Antibody substitutions against a TerB family protein

A helical tryptophan, with acidic residues nearby, distinguishes this site on a TerB family tellurite resistance protein from Cyanobacteriota. All structures and binding outcomes here are computer predictions, not measurements.

Target: MTTQVLSSPPALDEMFAHVWTAGHLTRDERKTLMSVVLSSTLSAEEKEVLDRIFHAVRRGWLKILD

Starting antibody Fv: VH: QVQLQESGPGLVKPSETLSLTCTVSGGFNPSVPQLWGWIRQPPGKGLEWIGSIGRAGLTTYNPSLKSRVTISVDTSKNQFSLKMNSMTAADTAVYYCARSLYRRTYSGSSKYYLYIDYWGQGTLVTVSS VL: QSALTQPPSVSGAPGQRVAISCTGSSANINPRRGVHWYQQLPRTAPKLLIYGSSKRPSGVPDRFSGSQSGTSASLVITGLQPEDEADYFCQSRGKTGLHFVFGTGTKVTVL

Predicted structure:
């Protein structure tokens, strides 16, 4: 997650695992989520992961970091 | 030196709710994110993960048990708990609480380890009519 | 979720070498994900033995070693001791998320 320019994002499942265990959402992780939402056809598993993260954001359960 | 201790009733009637508490003592400050979890083992059988909870209260459950399971945390008491509804004889098992670590490393290729570094002693829960 | 496959039992004489296999899918066992091993002595809780496929926590003797190749992992015990008689479980992750998947377990008998 140190590279910003046209790099592949981390696998969504590993980003979810980190966010869910750490309880916070970094700027790079937010960029990755936006990229995934905007650009791809998602599996049912990926949609579930995104839904869970966005729900947690809407509920304020995740600490938002820079 | 983390210590985990389960507490709760050893006998539960069919259809009732199991309620267990795990008390955590010792050092809590790993350099990586941690999860608090419940695992069970029916007598003479293997291990089954029930679910886990992170410090912020975010949960993940075994899909086969999710409809009956709630895990919660009370950080003020250094405790986390398991509630499992609608107990049956098939739920008779030793129940363990556990601390798990999520470790990411980027040395060479990226690695993503999720493992249990501390287990409680276990408590036998018998479901008997 | 399917369990990781282990042989039900292995045995060896004191001083000998035994190996325990652990096989899963490419979602469970692959270059990004390790396999972890737990030793369960009779009537006790499991204890972490190996993490990250090959790393020993402090206090675990170096006669225990682990490796991973393809969709399989192996735990090797050299210099087998009577106190090594126990059940051994491998563990990895489910296909997605924070799911724990355990192996079916292997009883090691020392004779």
């Amino acid at each position: 997650m140190t590279t910003q320019v046209l790099s592949s994002p981390p696998a969504l499942d590993e980003m979810f695992a980190h966010v869910w265990t750490a309880g916070h959402l970094t700027r790079d992780e937010r960029k990755t989520l936006m990229s995934v939402v905007l650009s791809s056809t998602l599996s049912a598993e990926e949609k579930e992961v995104l839904d869970r993260i966005f729900h947690a954001v809407r509920r304020g359960w995740l600490k938002i970091l820079d | 030196q983390v210590q985990l201790q389960e507490s709760g009733p050893g006998l539960v009637k069919p259809s009732e709710t199991l309620s267990l508490t795990c008390t955590v003592s010792g050092g809590f400050n790993p350099s990586v994110p941690q999860l608090w979890g419940w695992i069970r083992q029916p007598p003479g059988k293997g291990l089954e993960w029930i679910g886990s909870i992170g410090r912020a209260g975010l949960t993940t459950y075994n899909p086969s048990l999710k409809s009956r399971v709630t895990i919660s945390v009370d950080t003020s008491k250094n405790q986390f708990s398991l509630k499992m509804n609608s107990m049956t004889a098939a739920d008779t098992a030793v129940y363990y609480c556990a601390r798990s670590l999520y470790r990411r490393t980027y040395s060479g290729s990226s690695k993503y380890y999720l493992y249990i570094d501390y287990w409680g002693q276990g408590t036998l829960v018998t479901v008997s009519s | 979720q399917s369990a990781l496959t282990q042989p039900p039992s292995v045995s060896g004489a004191p001083g000998q070498r035994v190996a325990i296999s652990c096989t899963g899918s490419s979602a469970n066992i692959n270059p990004r994900r390790g396999v972890h091993w737990y030793q369960q002595l009779p009537r006790t809780a499991p204890k972490l033995l190996i993490y990250g496929s090959s790393k020993r926590p402090s206090g675990v003797p170096d006669r225990f070693s682990g490796s991973q190749s393809g969709t399989s992992a192996s735990l090797v015990i050299t210099g087998l001791q009577p106190e090594d008689e126990a059940d051994y479980f491998c563990q990895s992750r489910g296909k997605t998320g924070l799911h724990f998947v355990f192996g079916t377990g292997t009883k090691v008998t020392v004779l």

The prefixes H: and L: mark the antibody's heavy and light chains, each numbered sequentially; unprefixed residues belong to the target. Initially, H:Leu58 and L:Leu98 meet that tryptophan, Trp20, while light-chain arginines pair with Asp13 and Glu14.

1. What does H:Arg104→Leu do to predicted affinity? Result: It lowers it. In CDR-H3, the arginine rests against His18. The leucine variant cannot be placed reliably, so a need for length or charge here is only an inference.

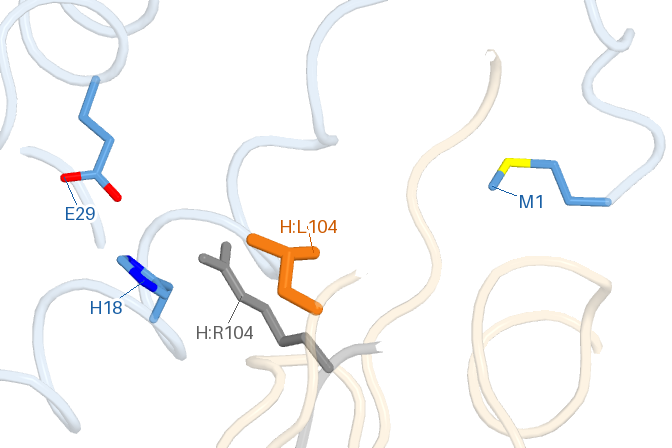
H:Arg104→Leu near His18 and Glu29, with the old side chain gray, the new one orange and target residues blue. Only one of the repeated predictions is pictured each time, with dashes for its possible hydrogen bonds; the text counts only contacts that most of the models share.

2. Could H:Pro33→Phe with H:Tyr102→Gly cost the binder some grip? Result: Yes, the predicted grip loosens. The CDR-H1 proline touches Thr21 and Ala22, while the CDR-H3 tyrosine hydrogen-bonds to Glu14 and covers Ala17, His18 and Thr21. Glycine cannot supply that surface, but the new pose is uncertain and either substitution could be responsible.

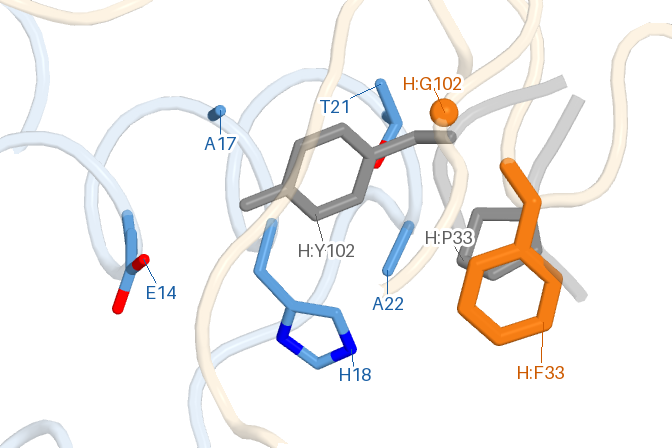
H:Pro33→Phe and H:Tyr102→Gly with Glu14, His18, Thr21 and Ala22.

3. Can you tell me whether binding gets worse or better with H:Pro33→Arg? Result: Better, the prediction says. Arginine keeps proline's contacts with Thr21 and Ala22 and adds hydrogen bonds to Thr21 and the His18 backbone. Its polar reach may outweigh the loss of Glu14's salt bridge to L:Arg32 and backbone bond to H:Tyr102. The substitution is carried forward.

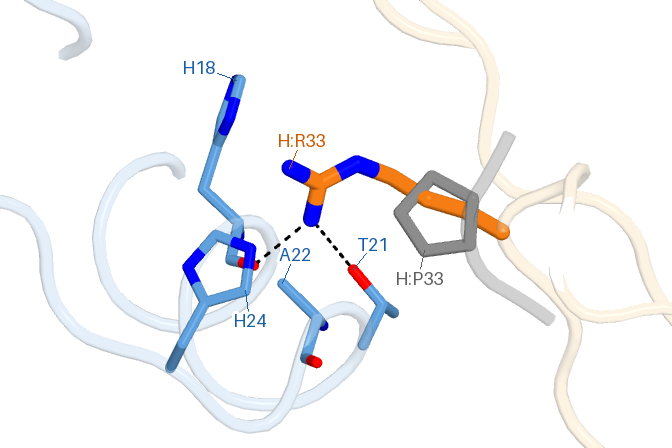
H:Pro33→Arg with His18, Thr21 and Ala22.

4. Would the L:Leu98→Asn variant bind less well than the best design so far? Result: Yes, it is predicted to bind far less well. This CDR-L3 leucine lies against Phe16, Ala17 and Trp20. Asparagine gains a hydrogen bond to the Ala17 backbone but leaves Trp20, apparently a poor trade on such a hydrophobic patch.

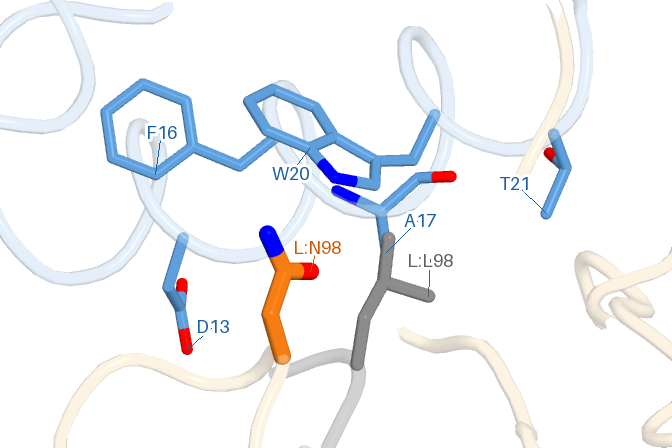
L:Leu98→Asn with Phe16, Ala17 and Trp20.

5. How is modelled binding affected by H:Tyr102→His with L:Arg32→Asn? Result: Very negatively. The tyrosine spans Glu14, Ala17, His18 and Thr21, whereas the CDR-L1 arginine only grazes the target. A smaller ring may cover the helix less well, but there is no dependable pose, and the two effects cannot be separated.

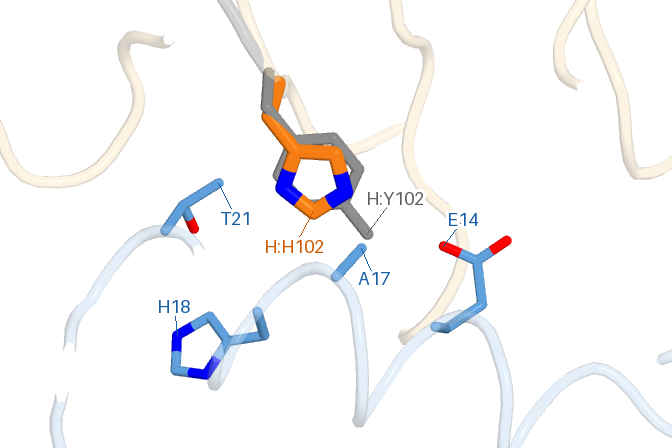
H:Tyr102→His with Glu14, Ala17, His18 and Thr21.

6. What does H:Leu58→Tyr do to computed affinity? Result: It lowers it sharply. In CDR-H2, the leucine nestles against Trp20 and Trp61. A larger, rigid ring may not fit beside them, although the variant yields no trustworthy structure to confirm this.

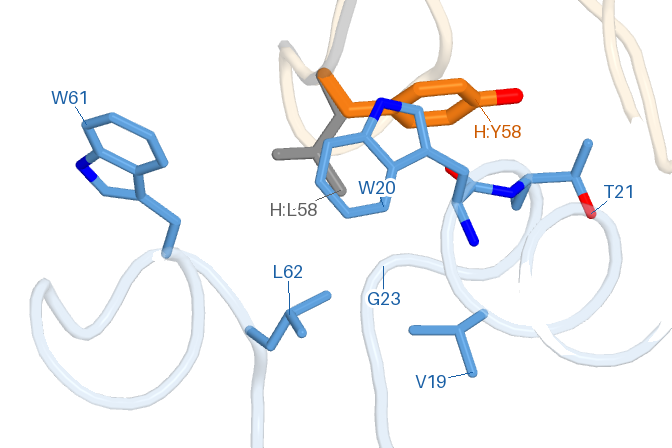
H:Leu58→Tyr, laid onto the earlier design's pose, with Trp20, Trp61 and Leu62.

7. Could H:Tyr112→Leu weaken the binder's hold? Result: Yes, the modelled hold loosens. Both side chains touch Glu14 from CDR-H3, but with leucine, H:Tyr102 loses its contacts with that glutamate, and new light-chain salt bridges do not appear to compensate. An aromatic ring here may help organize the loop.

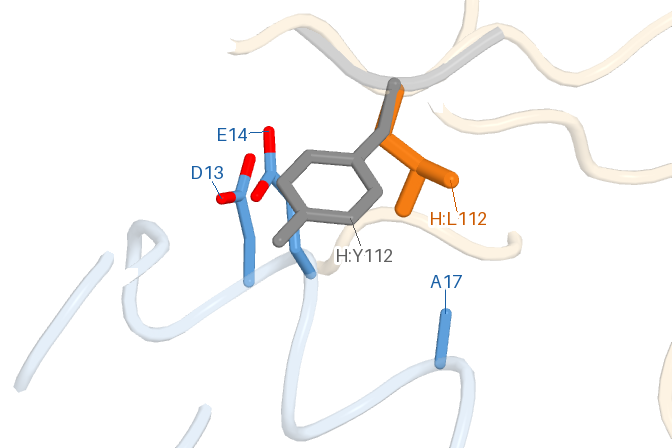
H:Tyr112→Leu with Asp13, Glu14 and Ala17, the old binder laid onto the new pose.

8. Does binding get worse or better with L:Arg93→His? Result: Better, as computed. This CDR-L3 position gives up a salt bridge to Glu14, and histidine makes no lasting target contact. Elsewhere, H:Leu35 gains Trp20, H:Arg55 gains Thr21, and H:Leu58 trades Trp61 for Val19, while H:Arg33 loses its earlier hydrogen bonds. The benefit may come indirectly, from the heavy chain settling around Trp20. The histidine is kept.

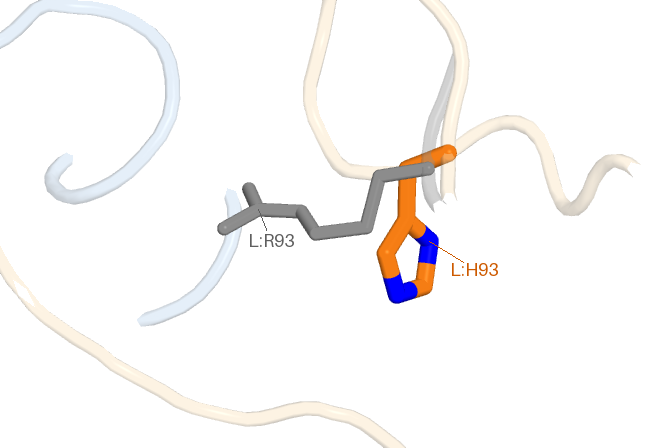
L:Arg93→His, the old binder laid onto the new pose, with no target residue near enough to draw.

9. Would a variant with H:Arg33→Tyr and L:Gly97→Asn bind less well than the best design so far? Result: Yes, far less well in the prediction. Tyrosine touches His18 and Ala22 but lacks arginine's current hydrogen bond to His18 and its contact with Thr21. In CDR-L3, glycine skims Asp13, and asparagine merely brushes Phe16, Glu45 and Val49. Losing either arginine's reach or glycine's flexibility could matter.

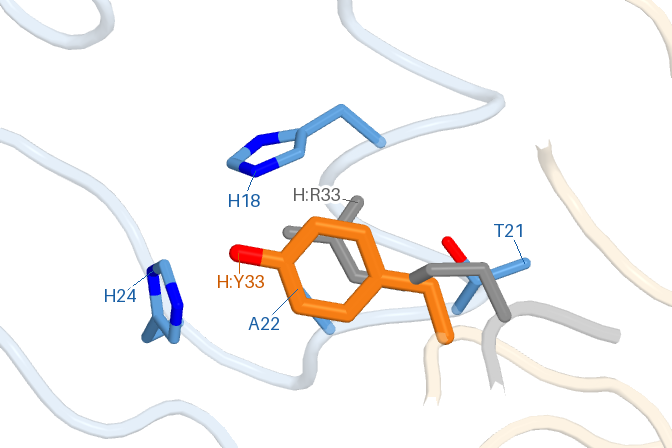
H:Arg33→Tyr with His18, Thr21 and Ala22.

10. How is predicted binding affected by H:Tyr102→Arg? Result: It isn't, really. Arginine covers Ala17, His18 and Thr21 as tyrosine does, suggesting that its long carbon stem can stand in for the ring. Polar contacts elsewhere are both gained and lost. Tyrosine stays.

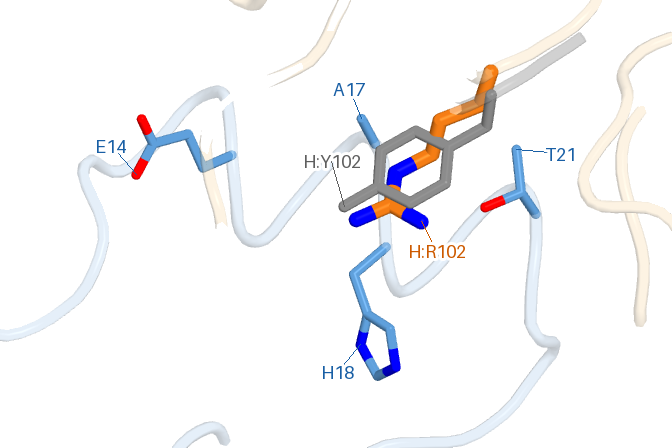
H:Tyr102→Arg with Ala17, His18 and Thr21.

11. What does L:Lys95→Tyr do to expected affinity? Result: It lowers it greatly. The CDR-L3 lysine lies against Glu46, whereas tyrosine makes only glancing contact with Asp13, Ser43, Glu45 and Glu46. This acidic neighbourhood probably prefers a flexible, positive side chain to a neutral ring.

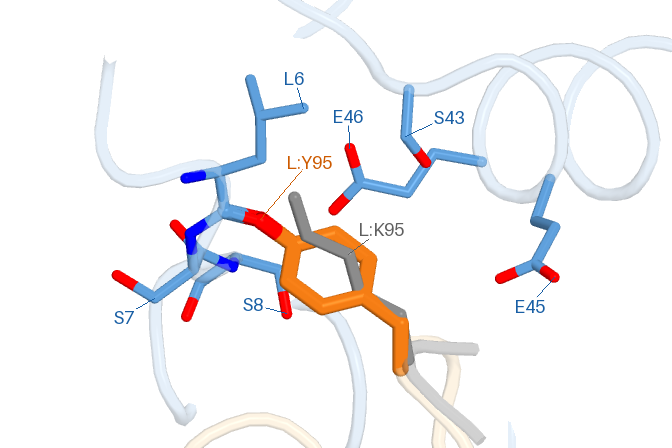
L:Lys95→Tyr with Ser43, Glu45 and Glu46.

12. Could H:Gly54→Phe cost the binder some grip? Result: Yes, the computed grip loosens severely. This CDR-H2 glycine only just reaches Trp20, but light contact need not mean spare room. Phenylalanine may crowd the tryptophan or distort the loop; without a reliable pose, both remain guesses.

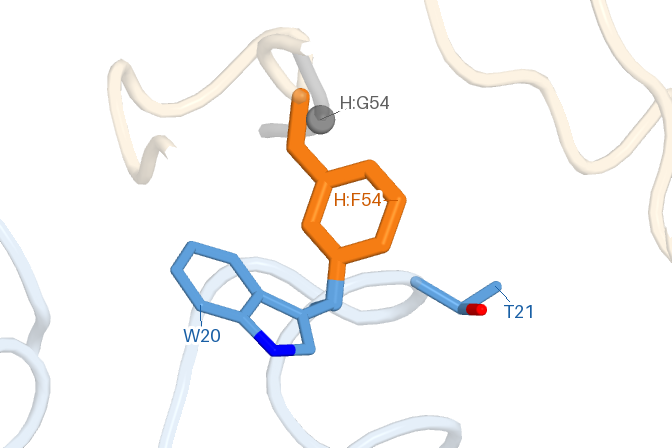
H:Gly54→Phe with Trp20 and Thr21.

13. Can you tell me whether binding gets worse or better with H:Gly57→Arg and H:Tyr112→Phe? Result: Better, as modelled. Where the CDR-H2 glycine has no stable contact, arginine leans on Trp61 and hydrogen-bonds through its backbone to Arg52. Phenylalanine gives up tyrosine's hydrogen bond to Asp13 but still covers Asp13, Glu14 and Ala17. Nearby the new arginine, H:Leu58 gains Leu62. The added contacts may explain the gain, but neither substitution is tested alone. Both are carried forward.

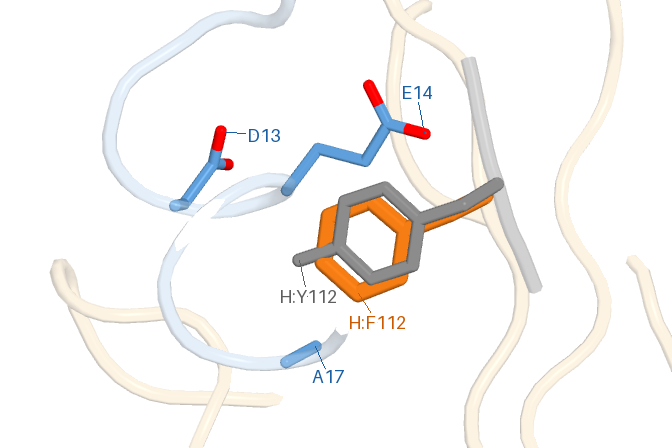
H:Tyr112→Phe with Asp13, Glu14 and Ala17.

14. Would the H:Leu58→Trp variant bind less well than the best design so far? Result: Yes, far weaker binding is predicted. Leucine fits against Val19, Trp20, Arg52 and Leu62, with its backbone hydrogen-bonded to Trp20. Tryptophan reaches Ile53 but loses that bond and Leu62, while H:Arg57 loses Arg52 and Trp61. As with tyrosine here, excess bulk seems the likely problem.

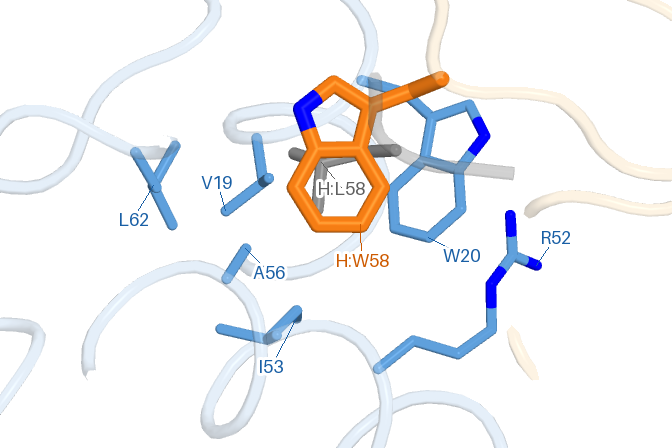
H:Leu58→Trp with Val19, Trp20, Arg52 and Ile53.

15. How is computed binding affected by H:Ser110→Pro with L:Lys95→Arg? Result: Hardly at all. In CDR-H3, proline drops serine's hydrogen bond to the Ala11 backbone and only grazes Glu14. Arginine preserves lysine's charge and Glu46 contact, though not its backbone bond to Glu45. Those bonds may be dispensable, or the substitutions may offset each other. Neither is kept.

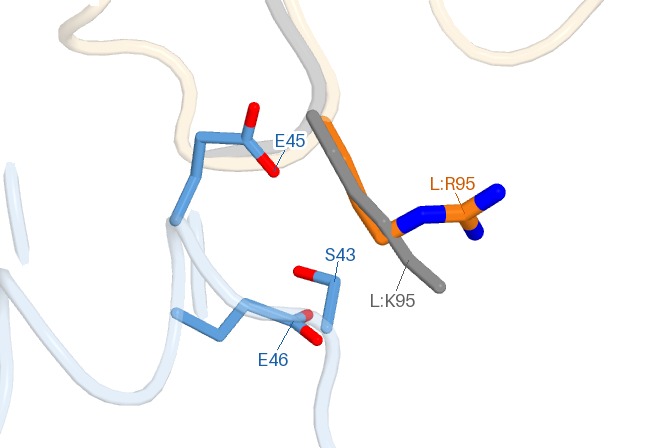
L:Lys95→Arg with Ser43, Glu45 and Glu46.

16. What do H:Arg33→Pro and L:Thr96→Leu together do to predicted affinity? Result: They lower it. Proline keeps Thr21 but loses Ala22, reversing an earlier favorable substitution. In CDR-L3, leucine still meets Phe16, Glu45 and Glu46, but lacks threonine's hydrogen bonds to Glu45 and contact with Val49. Either change could contribute.

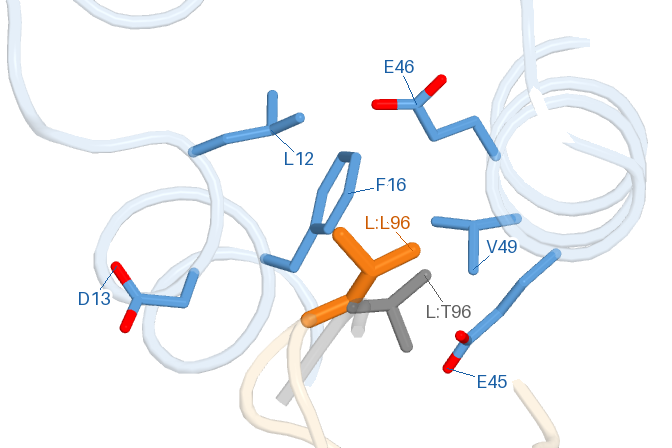
L:Thr96→Leu with Phe16, Glu45, Glu46 and Val49.

The best design overall is variant 13, carrying H:Pro33→Arg, H:Gly57→Arg, H:Tyr112→Phe and L:Arg93→His. It is predicted to bind far better than the starting antibody, and its interface is modelled with confidence.

Final sequence: VH: QVQLQESGPGLVKPSETLSLTCTVSGGFNPSVRQLWGWIRQPPGKGLEWIGSIGRARLTTYNPSLKSRVTISVDTSKNQFSLKMNSMTAADTAVYYCARSLYRRTYSGSSKFYLYIDYWGQGTLVTVSS VL: QSALTQPPSVSGAPGQRVAISCTGSSANINPRRGVHWYQQLPRTAPKLLIYGSSKRPSGVPDRFSGSQSGTSASLVITGLQPEDEADYFCQSHGKTGLHFVFGTGTKVTVL

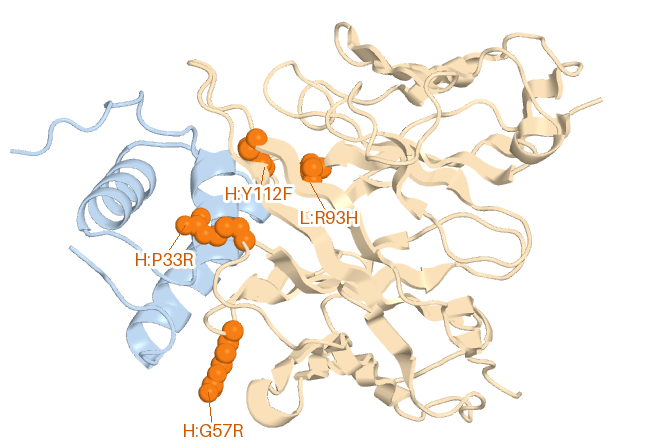
The final complex, with the target pale blue, the binder pale orange and side chains that differ from the start as orange spheres.

So what does this target want? Around Trp20, the predictions favor moderately sized hydrophobic side chains: H:Leu58 toward Val19 and Leu62, and L:Leu98 toward Phe16 and Ala17, with H:Gly54 left small. Along the same helix, they favor arginine at H:33 beside Thr21 and Ala22, tyrosine or arginine at H:102 over Ala17 and His18, and an aromatic ring at H:112. The best design also places H:Arg57 against Trp61, though its separate worth is unknown.

Near Glu45 and Glu46, the predictions favor a positive side chain at L:95 and, less certainly, a hydrogen-bonding threonine at L:96. Asp13 pairs with L:Arg32 and L:Arg33, and Glu14 with H:Arg104. Yet salt bridges are not always worth keeping, since histidine fares better than arginine at L:93. The clearest predicted liabilities are aromatic rings at H:54, H:58 or L:95, and a polar asparagine in place of L:Leu98.